Q: What is the target?

A: It is a plasmid stabilisation system protein from Moraxella, or possibly one domain of it. The binder is a nanobody.

Q: The target sequence is MPQLKLSQNAVANLAELDLSAAALDKLSKAFDLVCVFPNAGQLSERAKEQGENMREKSVRVGKRGYSFLYYHNQNHDEIVVLAVKASRQNIFNILD

The starting nanobody is EVQLVESGGGLVQAGGSLRLSCVASGITLRESPNAWYRQPPGNERDWVATIYEDKTNYADSVKGRFTVSRDNAKNTLYLQMNSLEPEDTATYYCWDFNNRIWGQGTLVTVSS

Where is the site?

A: Numbering each chain sequentially, with no antibody scheme, it covers the target's helical residues from Q8 to E16, a loop from L17 to S20, helical residues from A21 to D32, and strand residues L4 and L6. All structures and binding changes here are computed from predicted interfaces, not measured. Each mutant is compared with the parent sequence, meaning the best nanobody so far.

Q: What does R100Y do?

A: R100, in the binder's CDR3, hydrogen bonds to target S28 and forms a salt bridge with D32. The predicted effect is negative. The mutant has no reliable placement on the target, perhaps because tyrosine lacks the charge to pair with D32.

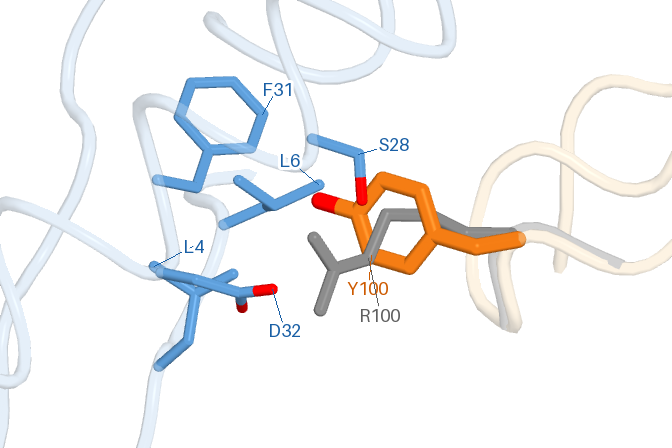
R100Y near target S28 and D32, with the old side chain gray, the new one orange and target residues blue. Dashes in these pictures mark polar contacts in a single prediction; the description keeps to bonds found in a majority of the models.

Q: What about P33L with N98F?

A: P33 in CDR1 rests against target V11 and A15, while N98 in CDR3 only grazes V11. The pair is computed to be unfavorable, and the binding mode is uncertain. Two larger side chains may crowd this helix, though neither can be blamed individually.

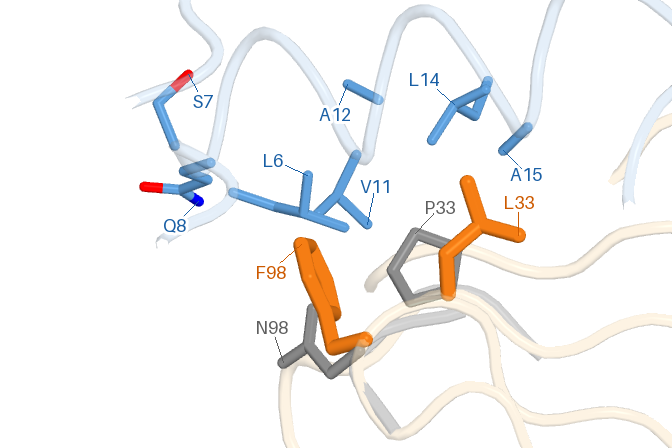
P33L and N98F overlaid on the parent's pose, near target V11 and A15.

Q: And R100V?

A: This replaces the arginine that reaches target S28 and D32. The predicted effect is negative, with no dependable model of the complex. Valine is short and nonpolar, so its side chain could make neither polar interaction.

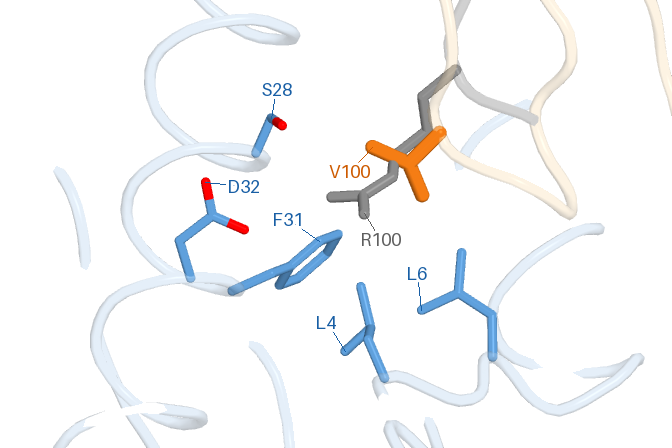
R100V beside target S28, F31 and D32.

Q: How does R100H fare?

A: The same links to target S28 and D32 are at stake. Histidine is computed to be unfavorable, and its placement is unresolved. It can hydrogen bond, but it is shorter than arginine and usually neutral, probably making it a poor partner for D32.

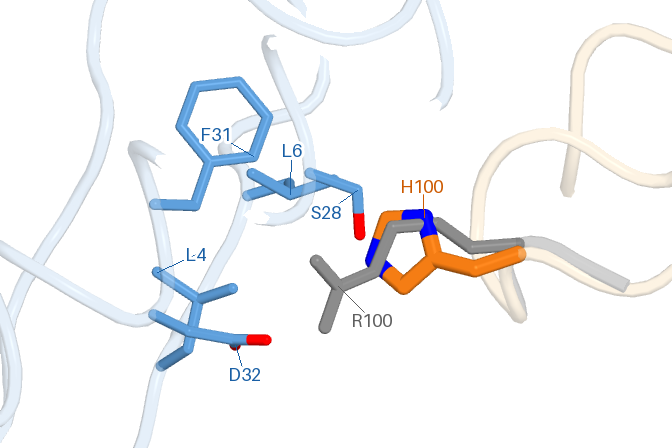
R100H superimposed on the parent's pose, near target S28 and D32.

Q: What happens with R100D?

A: It reverses the charge of the residue bonded to target S28 and D32. The predicted effect is negative, and no trustworthy pose emerges. Aspartate would be expected to repel D32. Together, these four replacements suggest a need for both reach and positive charge.

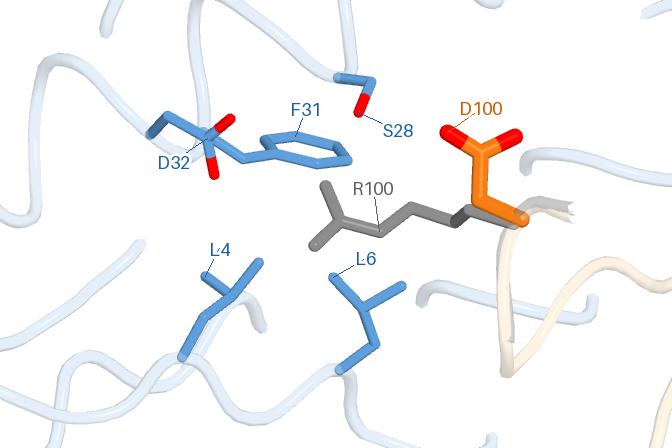
R100D placed on the parent's pose, near target S28 and D32.

Q: What does P33I do?

A: It changes the proline lying against target V11 and A15. The substitution is computed to be unfavorable, leaving the docking uncertain. Isoleucine is also nonpolar, but its branched side chain may need more room than the helix allows.

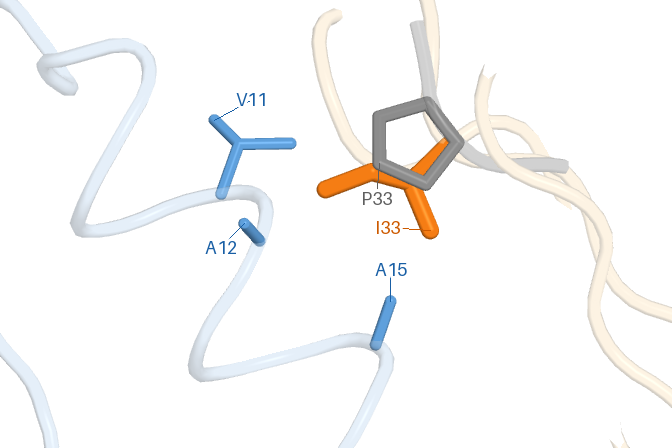
P33I overlaid on the parent's pose, beside target V11, A12 and A15.

Q: How about Y52W with F97V?

A: Y52 in CDR2 brushes target Q8, and F97 in CDR3 presses against L14, A15 and L24. Their joint predicted effect is negative, without a reliable pose. Valine may leave that hydrophobic patch poorly covered, but the bulkier tryptophan could also be responsible.

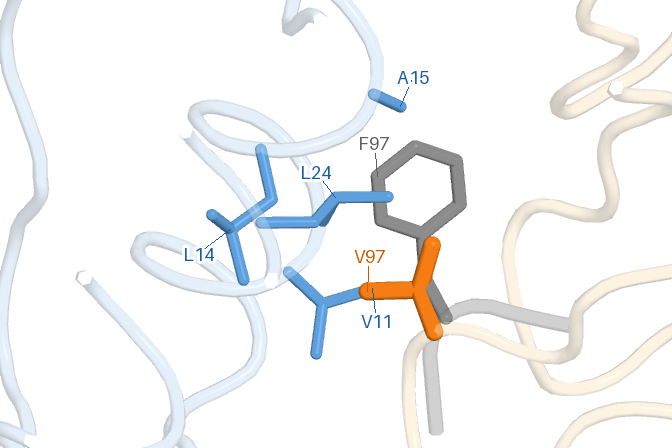
F97V near target L14, A15 and L24.

Q: And P33M?

A: A long, flexible side chain replaces the ring touching target V11 and A15. It is computed to be unfavorable, and the complex cannot be modelled with confidence. Flexibility apparently does not compensate for extra size here.

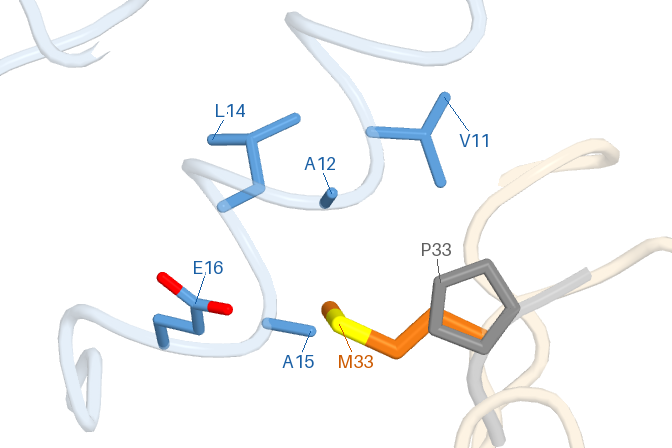
P33M superimposed on the parent's pose, near target V11 and A15.

Q: What does N57R do?

A: N57 in CDR2 has no consistent contact with the target. The predicted effect is strongly positive, and this mutant becomes the parent sequence. R57 hydrogen bonds to the backbone of target E16 and forms a salt bridge with D18. Its length and charge likely let it engage an acidic stretch beyond asparagine's reach.

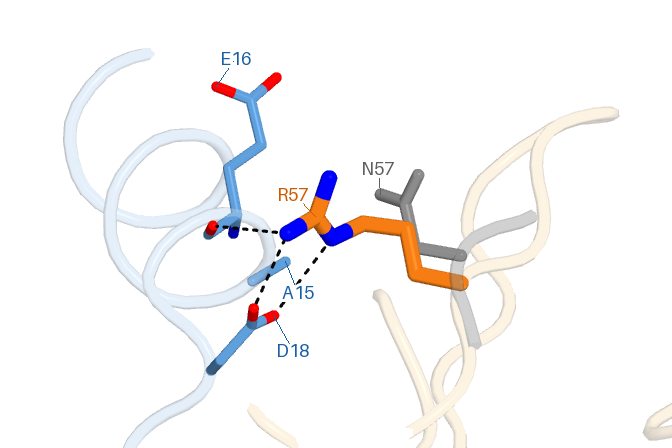
N57R beside target A15, E16 and D18.

Q: What about Y52H?

A: In the current parent, Y52 sits against target A12. The substitution is computed to be favorable and is carried forward. H52 touches the same alanine, so the contacts do not explain the gain, although a smaller ring might fit more comfortably.

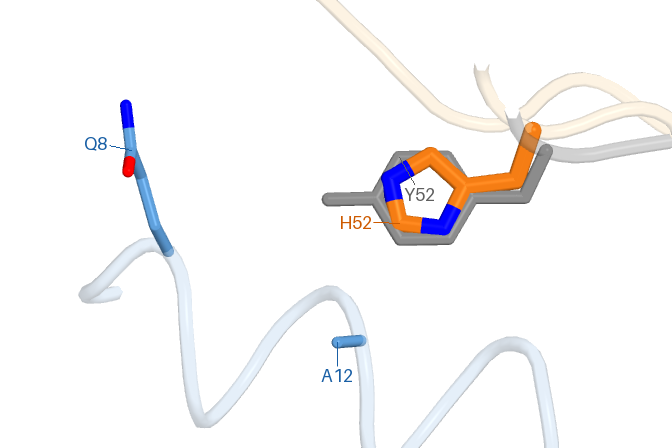
Y52H near target Q8 and A12.

Q: How does N98I fare?

A: N98 makes only glancing contact with target V11. The predicted effect is positive, so I98 joins the parent sequence. It packs against V11, and the binder's W102 gains a hydrogen bond to target D25. A nonpolar side chain probably suits the valine better than an amide does. The earlier F98 came with another substitution, so it sets no clear size limit.

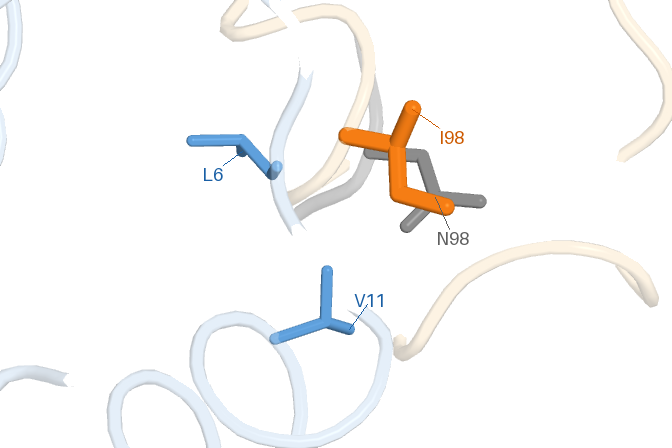
N98I beside target L6 and V11.

Q: And R57V?

A: In this parent, R57 hydrogen bonds to the backbone of target A15, lies along E16 and pairs with D18. Valine is computed to be highly unfavorable. It keeps no lasting target contact, which supports the idea that arginine's reach and charge matter here.

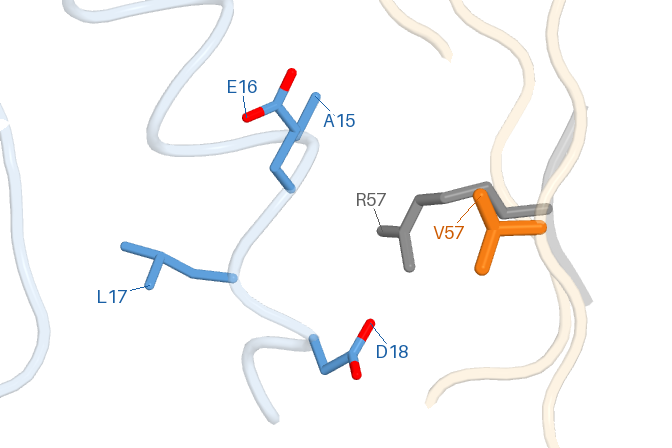
R57V near target A15, E16, L17 and D18.

Q: What happens with E31D?

A: E31 in CDR1 has no persistent contact with the target. The predicted effect is about neutral, and the parent keeps E31. D31 makes no stable contact either, though the binder's R57 adds a hydrogen bond to the backbone of target E16. Shortening an unengaged side chain while keeping its charge plausibly matters little.

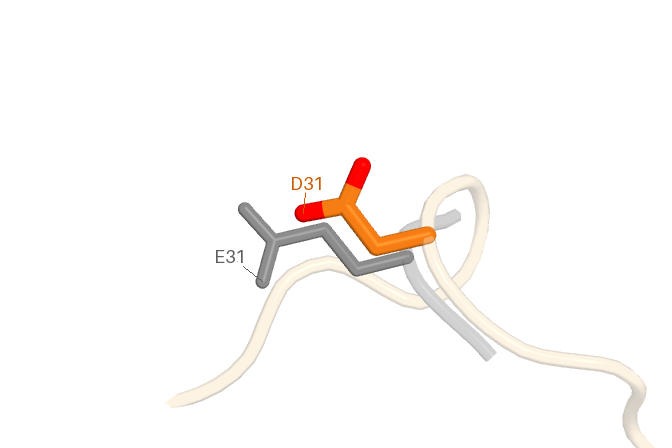
E31D, with no target residue close enough to be drawn.

Q: What about T50E with R57I?

A: T50 in CDR2 lightly touches target A15, while R57 engages A15, E16 and D18. The predicted effect is strongly negative, and the mutant has no convincing pose. Losing arginine could be enough, given R57V. Glutamate near an acidic stretch may add a penalty, but its share is unknown.

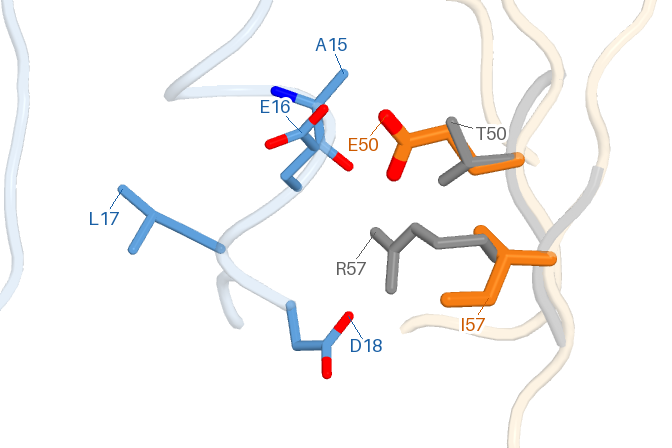
T50E and R57I overlaid on the parent's pose, near target A15, E16 and D18.

Q: How do F97N and I98P fare together?

A: F97 covers target L14, A15 and L24, and I98 meets V11. This combination is computed to be very unfavorable, with the binding mode left undetermined. Asparagine would put a polar group against leucines, and proline could distort CDR3. Either or both may contribute.

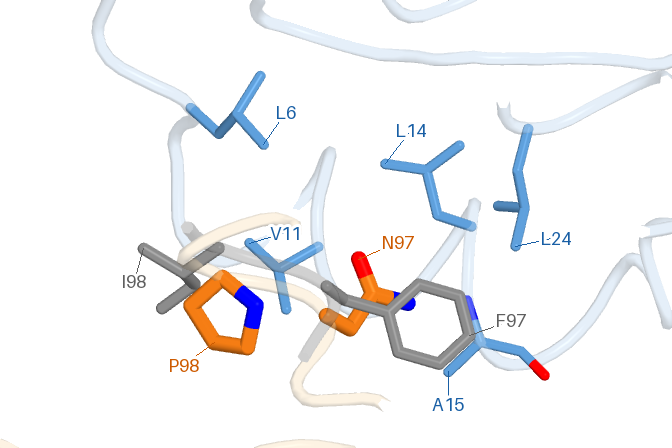
F97N and I98P near target V11, L14, A15 and L24.

Q: What does P33N do?

A: P33 still contacts target V11 and A15. The predicted effect is negative by a wide margin. N33 retains V11 but loses A15, which the binder's T50 now packs against, and the bond from its W102 to target D25 disappears. An amide probably fits poorly in this tight, nonpolar spot.

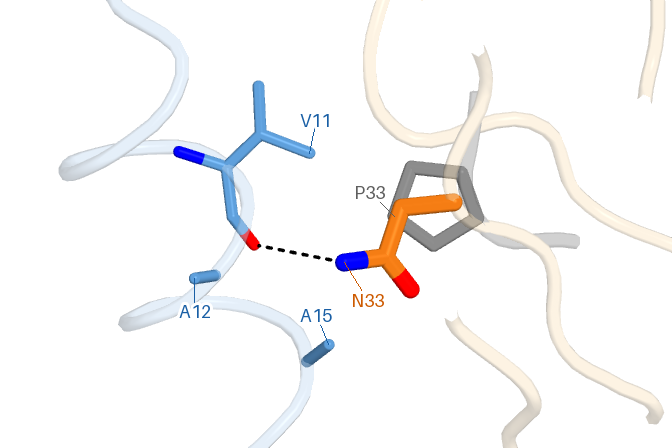
P33N beside target V11, A12 and A15.

Q: And P33A with D54T?

A: P33 lies against target V11 and A15, while D54 in CDR2 has no regular target contact. The pair is computed to be favorable, and both enter the parent sequence. A33 only skims V11 and A15, and T54 stays unengaged. The binder's T50 and H52 now pack against target A15, and its K55 against E16, while its W47 loses D18 and its F97 loses A15. Alanine may let CDR2 settle closer, and removing aspartate may ease repulsion from the acidic target residues. Neither substitution is tested alone.

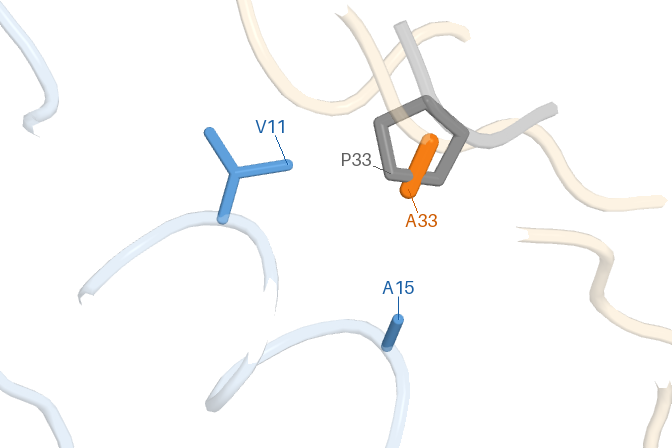
P33A near target V11 and A15.

Q: Which design is best overall?

A: The one carrying P33A, Y52H, D54T, N57R and N98I. Its modelled interface is confident, and its predicted binding is far more favorable than the starting nanobody's.

Its sequence is EVQLVESGGGLVQAGGSLRLSCVASGITLRESANAWYRQPPGNERDWVATIHETKTRYADSVKGRFTVSRDNAKNTLYLQMNSLEPEDTATYYCWDFINRIWGQGTLVTVSS

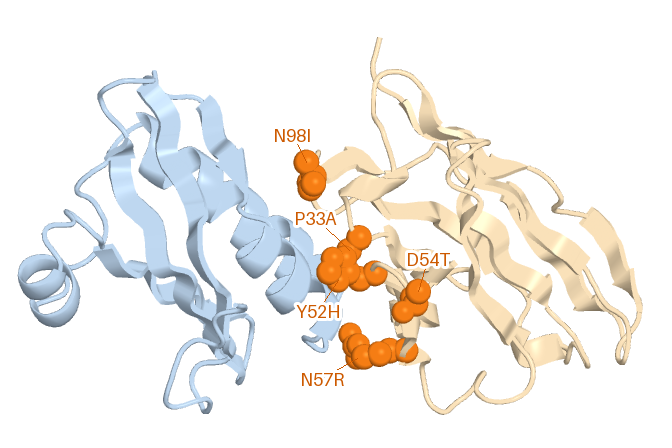
The whole final complex, with the target pale blue, the binder pale orange and side chains that differ from the start as orange spheres.

Q: What does this target want from a binder?

A: The predictions favor a hydrophobic center flanked by long, positively charged side chains. On one side, the binder's R100 pairs with target D32, hydrogen bonds to S28 and lies against L4 and F31. On the other, its R57 pairs with target D18 and bonds to the backbone of A15 and L17, while its K55 forms a salt bridge with E16.

Between them, the binder's F97 covers target L14 and L24, and its I98 meets V11. Framework residues also take part, although no mutant tests them: the binder's Y37, R45 and W102 contact target A21, Y37 bonds to the backbone of L19, and Y37, W102 and CDR3's W95 surround L24.

Against target V11, A12 and A15, the predictions favor compact binder residues: alanine or proline at 33, and histidine over tyrosine at 52. They argue against replacing either R57 or R100, and against bulky or polar side chains at 33. Less certainly, since those substitutions come in pairs, they discourage giving up the aromatic ring at 97 or placing acidic residues near target E16 and D18.